The target is AlpA, a putative DNA-binding transcriptional regulator from Actinomycetes.

Target sequence: MSSTATHTDDDLMTVPDVLHVLRPLSKRTFYRWRETGKAPICIRLPNGELRIHRSDFKEWLDSHREQVAA

Starting nanobody, numbered sequentially along the chain: EVQLAESGGGLVEPGGSLRLSCAASGRTSGTFILGWGRQAPGKQRELVATILVNGEANYVDSVKGRFTISRDNAKNTVYLQMNSLKPEDTAVYYCNAQWFGPNLGIGESWGQGTQVTVSS

Predicted structure:
Amino acid sequence: MSSTATHTDDDLMTVPDVLHVLRPLSKRTFYRWRETGKAPICIRLPNGELRIHRSDFKEWLDSHREQVAA
Amino acid sequence: EVQLAESGGGLVEPGGSLRLSCAASGRTSGTFILGWGRQAPGKQRELVATILVNGEANYVDSVKGRFTISRDNAKNTVYLQMNSLKPEDTAVYYCNAQWFGPNLGIGESWGQGTQVTVSS
């Protein structure tokens, strides 16, 4: 479905894509976040590479949003 | 669209300190990362410090221990405290913001820059 306008489930980020957004975060820190349960939900491919749904990345960023007191 | 306004640059002696400020305005509700980049003469602009909305800060090695990024979410303002300044820190410093737009697109905005010069 290469010409479909549907975006959410088709938009997978790689670890480099995520690190670019979170720069200057190191790859080591990102993998430590995975080890400690702090990273976005990752999809492990059969070859061991990781992918992250863009929607899951956004939800992860939103769940880390600091509440502003009224 | 997020708009950014920097202040606090200037001339300082080696070993001195400066505090940069950046106010974010416009559509700030989707902004998830604030940061500071710099561009030295003849070099590409690089982010040196970023801070997530939860206060998690990240730094390049060349400024760790000397620079501290902080944010005031109520004022949509980010600060960079620069201590132990070296001539190598001379650059134009730019405020940076990243935000989610429609369709989960990620936008990035840069300020106009403020000059920091470290020389004796």
């Amino acid at each position: 479905m290469s010409s479909t306008a549907t975006h959410t489930d088709d938009d997978l980020m790689t670890v480099p894509d995520v690190l670019h957004v979170l720069r200057p975060l190191s790859k080591r820190t990102f993998y430590r976040w995975r080890e400690t349960g702090k990273a976005p939900i990752c999809i492990r491919l059969p070859n061991g590479e990781l992918r992250i749904h863009r929607s899951d990345f956004k939800e992860w960023l939103d769940s880390h949003r600091e509440q502003v007191a009224a | 669209e997020v708009q950014l306004a920097e202040s606090g640059g200037g001339l300082v002696e080696p070993g001195g300190s400066l505090r940069l400020s950046c106010a974010a305005s416009g559509r700030t509700s989707g902004t998830f990362i604030l940061g500071w980049g710099r561009q030295a003469p003849g070099k590409q602009r690089e982010l040196v410090a970023t801070i997530l909305v939860n206060g998690e800060a990240n730094y390049v090695d060349s400024v760790k221990g000397r620079f501290t990024i902080s944010r005031d979410n109520a004022k949509n303002t980010v600060y960079l405290q620069m201590n132990s300044l070296k001539p190598e820190d001379t650059a134009v410093y730019y405020c940076n913001a990243q935000w989610f737009g429609p369709n989960l697109g990620i936008g990035e905005s840069w300020g106009q820059g403020t000059q920091v010069t470290v020389s004796s």

Every structure and outcome here is computed, so each verdict comes from a prediction and none from an assay.

Trial 1 makes the substitution N58W in the nanobody's CDR2, and it is predicted to reduce affinity. Neither the starting design nor this variant settles into a reliable position on the target, so there are no contacts to explain the drop. The starting sequence remains the working design.

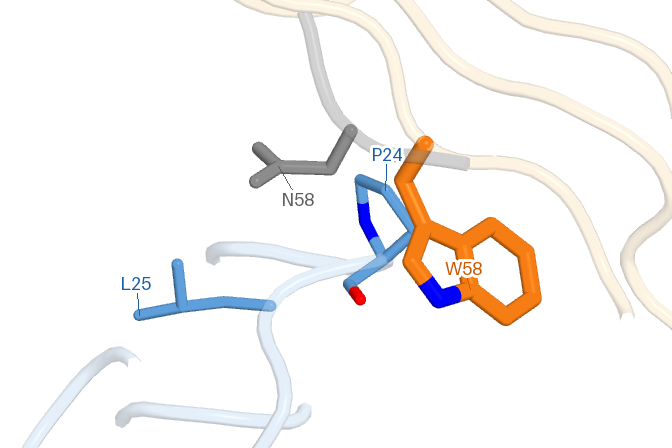
N58W near the target's Pro24 and Leu25, with the old side chain in gray, the new one in orange and target residues in blue. Each close-up shows one of several predicted models, with close polar atoms joined by dashes; a bond that most other predictions lack is treated as absent in the text.

Trial 2 pairs F32Y in CDR1 with Q98K in CDR3, and the variant's predicted binding outperforms that of the working design. A well-defined complex now appears. The binder's Tyr32 lies against the target's Leu61 and Asp62 and hydrogen-bonds to Asp62, something a phenylalanine side chain cannot do. The binder's Lys98 rests on the target's Val21, though it also brings a positive charge close to the target's Arg23. Neither substitution can take the credit alone, and both are carried forward.

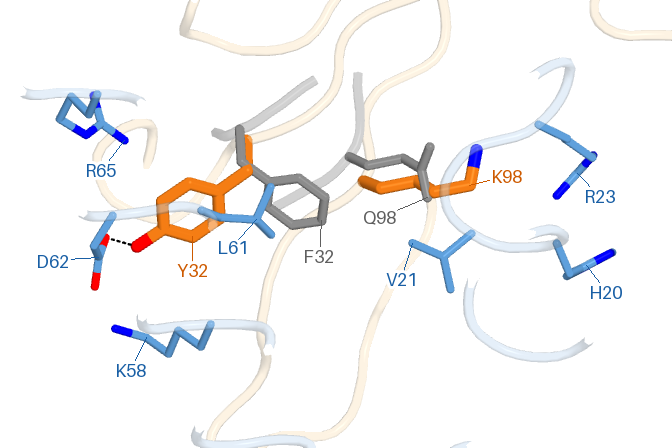
F32Y and Q98K with target residues including Val21, Arg23, Leu61 and Asp62.

Trial 3 tests S29Y in CDR1, and with it in place, predicted binding is about the same as for the working design. The binder's Ser29 makes a backbone hydrogen bond to the target's Arg65, whereas tyrosine finds no lasting contact. Elsewhere, the binder's Leu52 meets the target's Trp60, and the binder's Leu104 gains a backbone hydrogen bond to the target's Arg54, which may offset the loss. Ser29 stays.

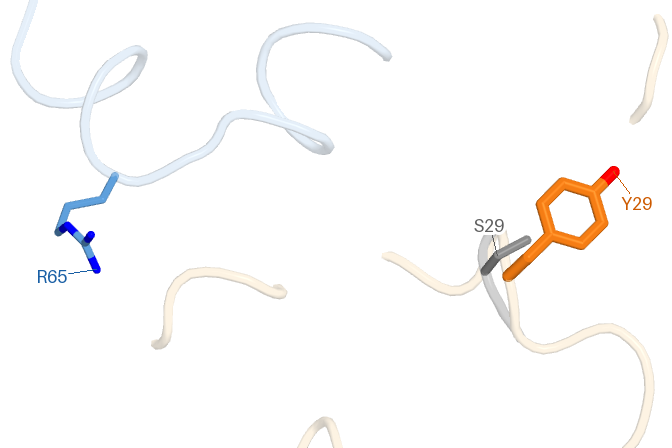
S29Y beside the target's Arg65.

Trial 4 combines N54A in CDR2 with F100L in CDR3, a pair classed as affinity-reducing in the prediction. In the working design, the binder's Asn54 touches the target's His64, and the binder's Phe100 lies across the target's Phe57, Lys58 and Leu61. The variant cannot be placed with confidence. Leucine may cover that largely hydrophobic patch less well than an aromatic ring does, but shortening Asn54 could matter too. Both substitutions are dropped.

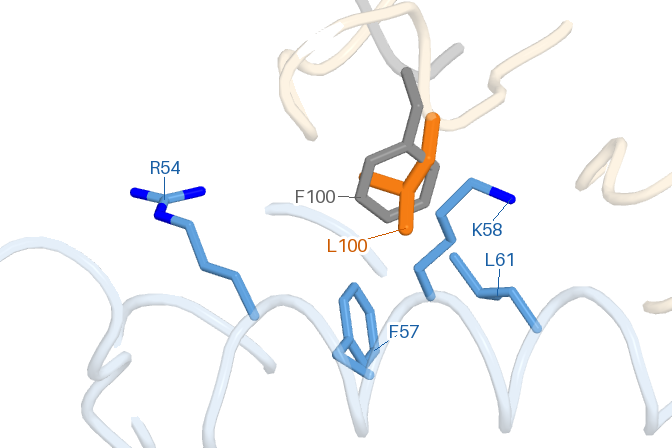
F100L with the target's Arg54, Phe57, Lys58 and Leu61.

Trial 5 brings together I33K, K98I, G105Q and I106D, and the variant's predicted binding falls far short of the working design's. The binder's Ile33, Lys98 and Ile106 all lean on the target's Val21, with Ile106 also reaching the target's Phe57, while Gly105 has no regular partner. The variant has no dependable binding mode. Putting charges in place of the isoleucines at this greasy surface is a plausible cause, since burying a charge means stripping away its water. Nothing is kept.

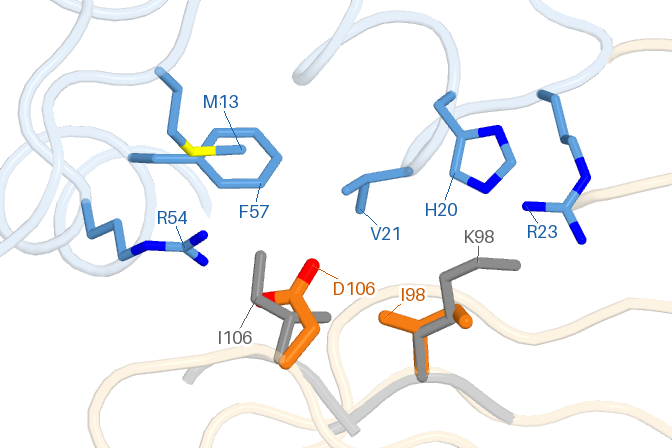
I106D and K98I laid onto the earlier design's pose, near target residues including Val21, Arg23 and Phe57.

Trial 6 tries T31N, I33L and L104I, and with these in place, predicted binding is much weaker than for the working design. Before the change, the binder's Thr31 grazes the target's Arg65, its Ile33 sits on the target's Val21, and its Leu104 lies against the target's Arg54 and Ser55. Afterward, the placement is uncertain. Leucine and isoleucine are the same size but branch at different carbons, so shape may matter here, although the contacts do not identify a culprit. The working design stands.

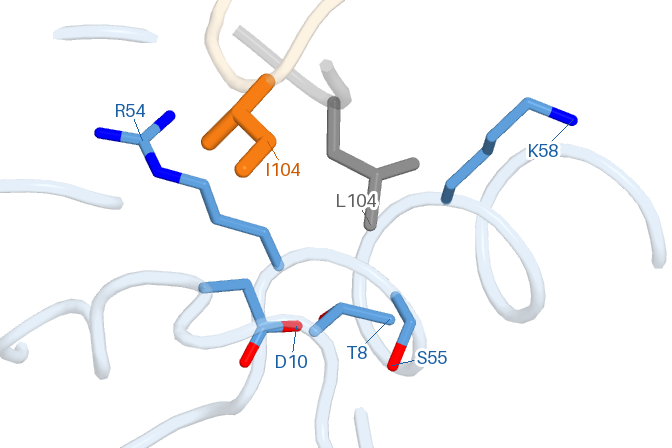
L104I laid onto the earlier design's pose, near target residues including Arg54, Ser55 and Lys58.

Trial 7 makes T50Q in CDR2 and E108F in CDR3, which are predicted to be strongly affinity-reducing together. The binder's Thr50 hydrogen-bonds to the backbone of the target's Arg23 and touches the neighboring Pro24, while the binder's Glu108 forms a salt bridge with the same arginine. Phenylalanine cannot supply that charge, and glutamine may be too long to reproduce the hydrogen bond. No convincing complex emerges, and both original residues stay.

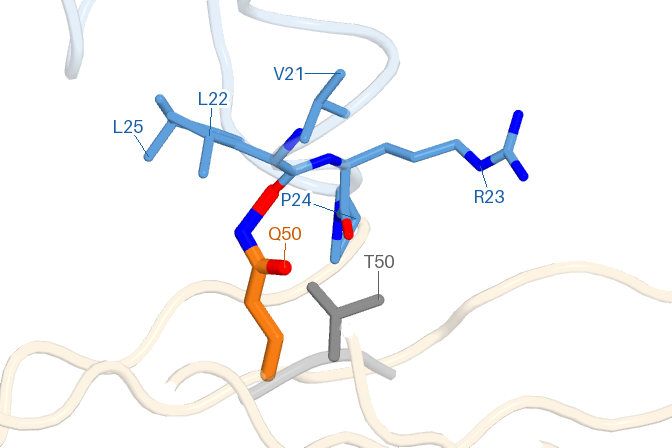
T50Q beside the target's stretch from Val21 to Leu25, including Arg23.

Trial 8 changes CDR3 with L104V and I106W, and the variant is predicted to underperform the working design by a wide margin. Valine shortens the binder side chain that meets the target's Arg54 and Ser55. Tryptophan adds considerable bulk where the binder's Ile106 fits against the target's Val21 and Phe57. Lost reach, crowding or both could explain why the variant finds no stable placement. Neither substitution is retained.

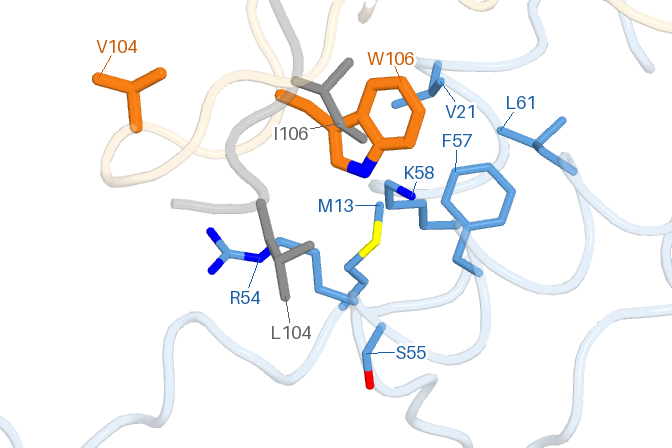
I106W and L104V with target residues including Val21, Arg54, Ser55 and Phe57.

Trial 9 tests L104S alone, and with it in place, predicted binding is weaker than for the working design. The complex again becomes uncertain, and this time a single position is responsible. The binder's Leu104 probably matters because it offers enough nonpolar surface to lie along the target's Arg54 and Ser55, which a small, polar serine cannot do. Leucine stays.

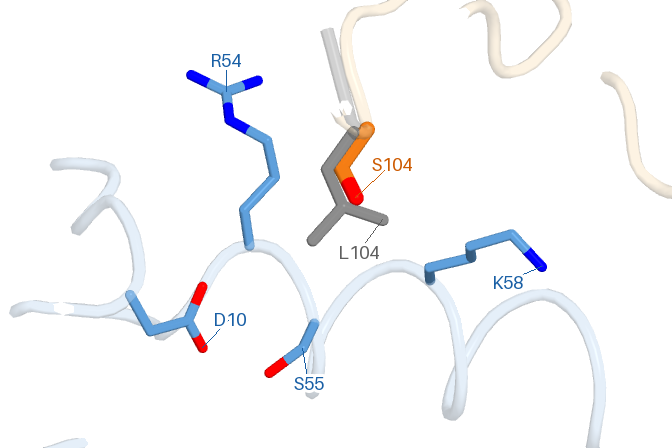
L104S with the target's Asp10, Arg54, Ser55 and Lys58.

Trial 10 combines T50I, N58K, G105A and E108K, and the prediction classes the set as sharply affinity-reducing. Isoleucine lacks the hydroxyl that the binder's Thr50 can offer the backbone of the target's Arg23, and E108K turns a salt bridge with that arginine into a likely repulsion. N58K adds another positive charge nearby, where the binder's Asn58 touches the target's Pro24 and Leu25. The binder's Gly105 has no steady contact to lose. With no trustworthy complex to inspect, the blame cannot be divided, and the set is discarded.

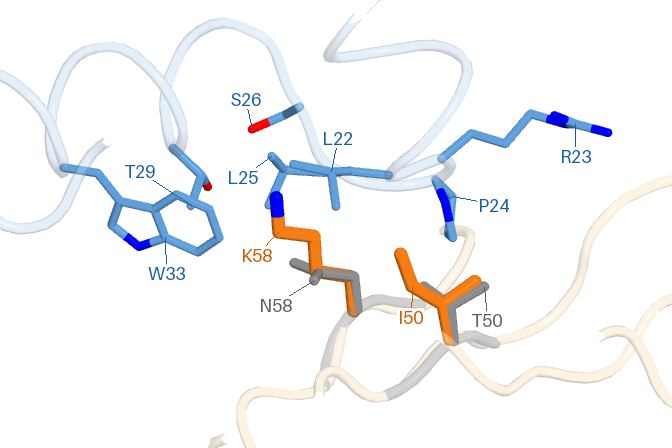
T50I and N58K laid onto the earlier design's pose, near target residues including Arg23, Pro24 and Leu25.

Trial 11 introduces I33H, E56Q, N58R and I106L, and the variant's predicted binding lags far behind the working design's. On the target, the original residues touch Val21 (the binder's Ile33), Trp33 (Glu56), Pro24 and Leu25 (Asn58), and Val21 and Phe57 (Ile106). The variant has no clear docking position. Histidine and arginine may be too polar for these nonpolar partners, but neither is tested separately. The working design is unchanged.

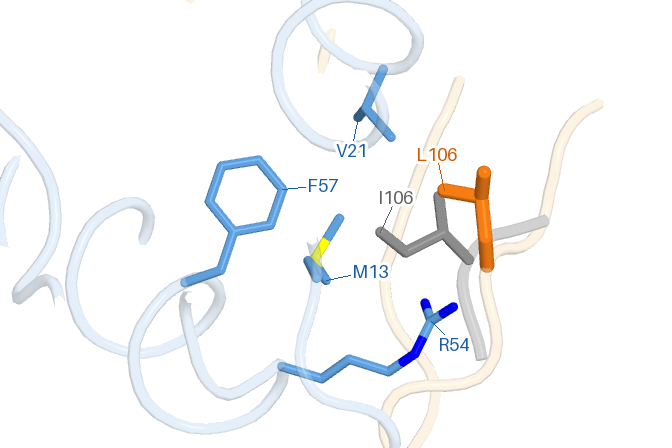
I106L laid onto the earlier design's pose, with the target's Met13, Val21, Arg54 and Phe57.

Trial 12 tries Y32E, E56V and I106V, and with these in place, predicted binding roughly matches that of the working design. The binder's Glu32 gives up the tyrosine's contacts with the target's Leu61 and Asp62. The binder's Val56 still meets the target's Trp33, and its Val106 keeps the target's Val21 but no longer reaches Phe57.

Elsewhere, the binder's Ser29 and Val53 let go of the target's Arg65 and His64, respectively, while its Leu52 gains the target's Trp60 and its Leu104 gains a backbone hydrogen bond to the target's Arg54. Tyr32 thus appears dispensable in this combination, perhaps because other changes compensate. None of the substitutions is adopted.

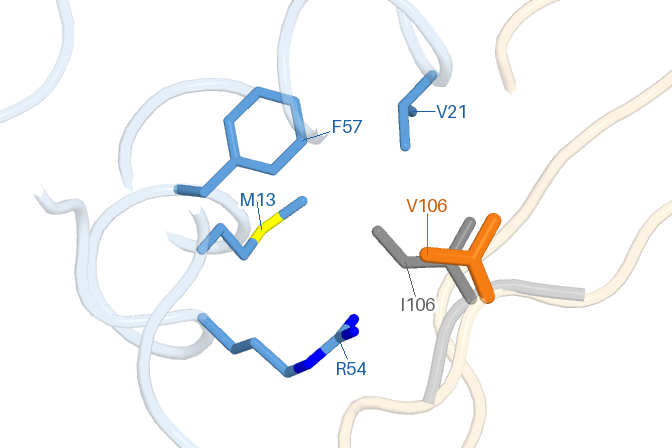
I106V with the target's Met13, Val21, Arg54 and Phe57.

Trial 13 makes Y32F, I33F, E56D and Y59K, a combination predicted to lower affinity steeply. The binder loses the Tyr32 hydroxyl available to the target's Asp62 and gains a bulky ring where Ile33 meets the target's Val21. It also shortens Glu56 beside the target's Trp33 and replaces Tyr59, which only brushes the target's Pro24. The variant's position is unresolved. Since the previous trial tolerates losing Tyr32, the missing hydroxyl may not be the whole explanation. All are set aside.

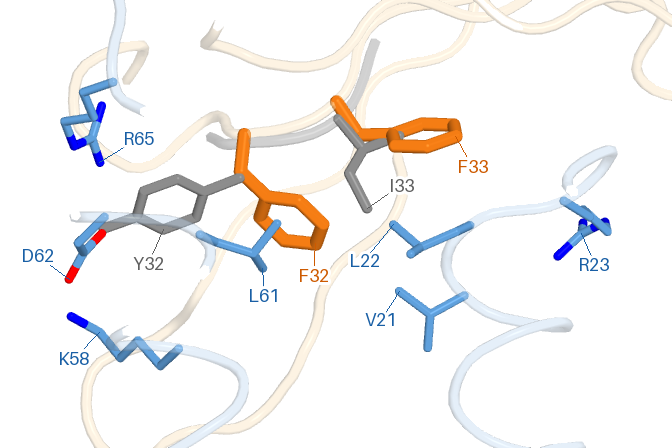
Y32F and I33F with target residues including Val21, Leu61 and Asp62.

Trial 14 returns to N58W, and the variant's predicted binding surpasses that of the working design. The binder's Asn58 touches only the target's Pro24 and Leu25. Tryptophan keeps these, extends to the target's Leu22 and Trp33, and hydrogen-bonds to the backbone of Leu22. The binder's Tyr32 and Ile33 also pick up the target's Lys58 and Leu61, respectively, while its Thr50 slips off Pro24.

A broad ring with a hydrogen-bond donor seems well suited to this hydrophobic patch and its accessible backbone. The contrast with trial 1 suggests that it helps only once F32Y and Q98K have established a binding mode. N58W joins the working design.

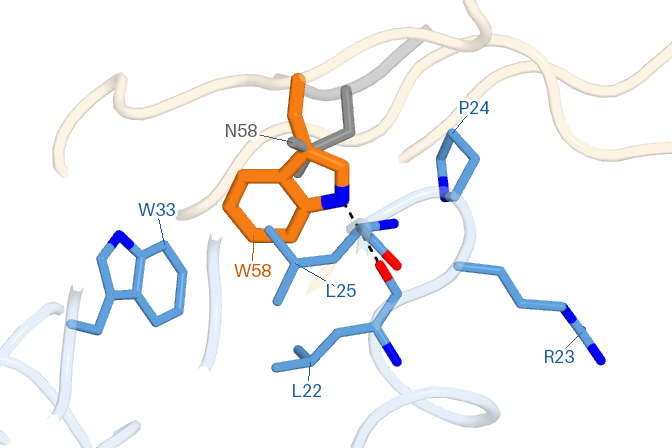
N58W with the target's Leu22, Arg23, Pro24, Leu25 and Trp33.

Trial 15 combines V53E, E56L and G105Y, and with these in place, predicted binding is far stronger than for the working design. The binder's Val53 simply rests against the target's Arg65, whereas glutamate keeps that contact and adds a salt bridge. The binder's Leu56 packs against the target's Trp33 and His64, which Glu56 only skims. The binder's Tyr105 makes no persistent contact, where glycine just grazes the target's Arg54. Charge pairing and better nonpolar packing are the likely contributors, though neither is isolated. All three substitutions are carried forward.

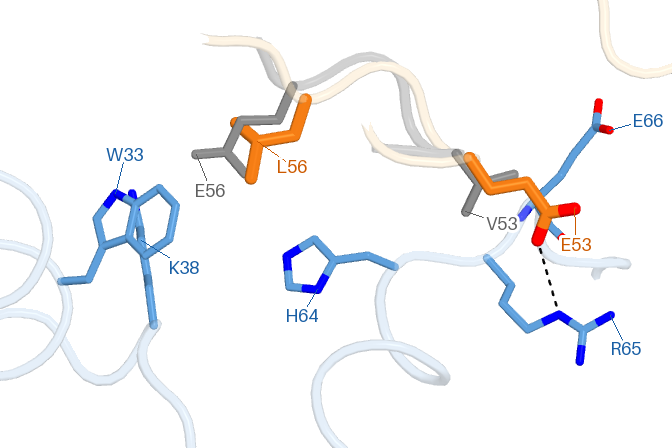
V53E and E56L with target residues including Trp33, His64 and Arg65.

Trial 16 tests L52N, W58Y and Y59I in CDR2, and the set is predicted to be heavily affinity-reducing. Polar asparagine replaces the binder's Leu52, which sits against the target's Trp60 and His64. Tyrosine lacks the indole with which the binder's Trp58 can both cover the patch around the target's Leu22 and donate to its backbone. The binder's Tyr59 has only a glancing contact with the target's Pro24, so the other substitutions are likelier reasons that the complex loses definition. The working design stays as it is.

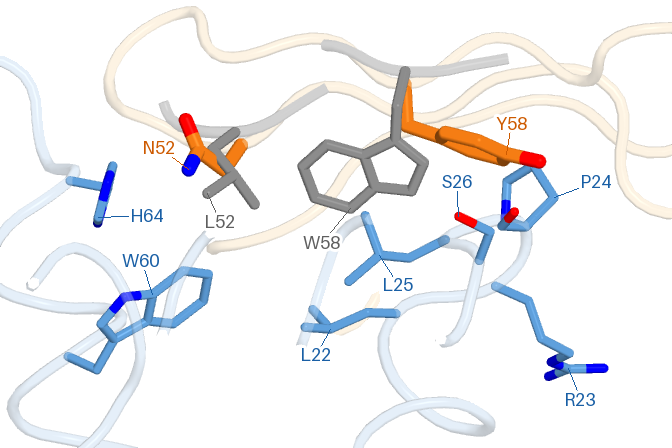
W58Y and L52N laid onto the earlier design's pose, near target residues including Leu22, Pro24, Trp60 and His64.

Trial 17 makes T31I, L34M, N54D and I106V, and the variant's predicted binding outperforms that of the working design. The binder's Asp54 preserves the asparagine's packing and backbone-to-backbone hydrogen bond with the target's His64, and adds a further hydrogen bond to it. The binder's Ile31 makes a backbone hydrogen bond to the target's Arg65, where threonine has no steady contact. Its Met34, like the leucine before it, stays out of the interface, and its Val106 holds the target's Val21 while giving up Phe57.

Elsewhere, the binder's Ser29, Tyr32 and Glu53 gain contacts with the target's Arg65, Asp62 and Glu66, respectively, and its Lys98 loses a hydrogen bond to the backbone of the target's Val21. A closer fit around the target's His64 and Arg65 may explain the gain. The whole set is kept.

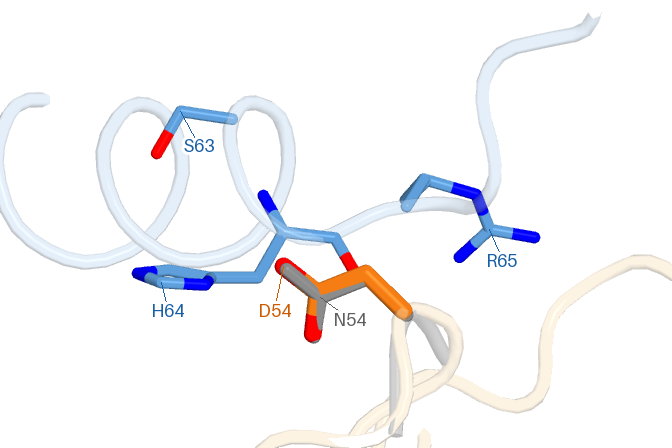
N54D with the target's Ser63, His64 and Arg65.

That variant is the best overall, with a confidently modelled interface and far stronger predicted binding than the start. It carries T31I, F32Y, L34M, V53E, N54D, E56L, N58W, Q98K, G105Y and I106V.

Final sequence: EVQLAESGGGLVEPGGSLRLSCAASGRTSGIYIMGWGRQAPGKQRELVATILEDGLAWYVDSVKGRFTISRDNAKNTVYLQMNSLKPEDTAVYYCNAKWFGPNLYVGESWGQGTQVTVSS

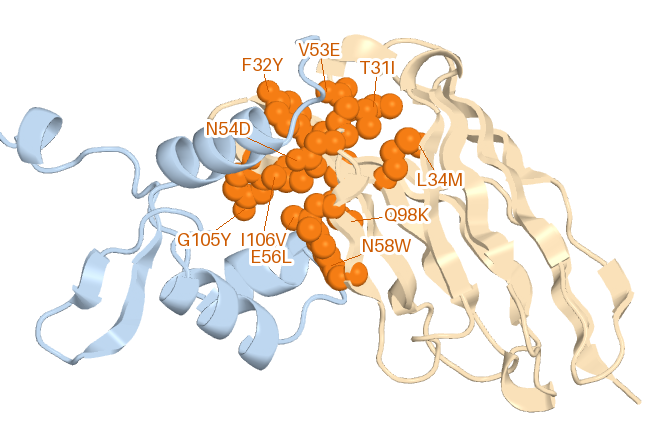
The final complex, with the target in pale blue, the binder in pale orange and side chains that differ from the start as orange spheres.

The predictions favor a binder that covers this target's hydrophobic patches with side chains of the right shape. The best-supported choices, each tested singly, are tryptophan at binder position 58, over the target's Leu22, Pro24, Leu25 and Trp33, and leucine at 104, against the target's Arg54 and Ser55. Grouped substitutions also point to an aromatic ring at 100 for the target's Phe57 and Leu61, and to aliphatic residues at 33 for Leu61, at 52 for Trp60, at 56 for Trp33 and at 106 for Val21.

Around these patches, the predictions favor matched polar partners. The binder's Glu53 and Glu108 pair with the target's Arg65 and Arg23, and its Thr50, Asp54 and Tyr32 hydrogen-bond to the target's Arg23 backbone, His64 and Asp62, respectively. The binder's Lys98 stays on the target's Val21 despite the like charge nearby.

The predictions argue against shrinking the binder's Leu104 and, less directly, against charge or bulk at binder positions 33 and 106, a basic residue at 58, or removing the acid at 108. They also suggest that a substitution rejected before the binder has a defined position can be worth testing again once it has one.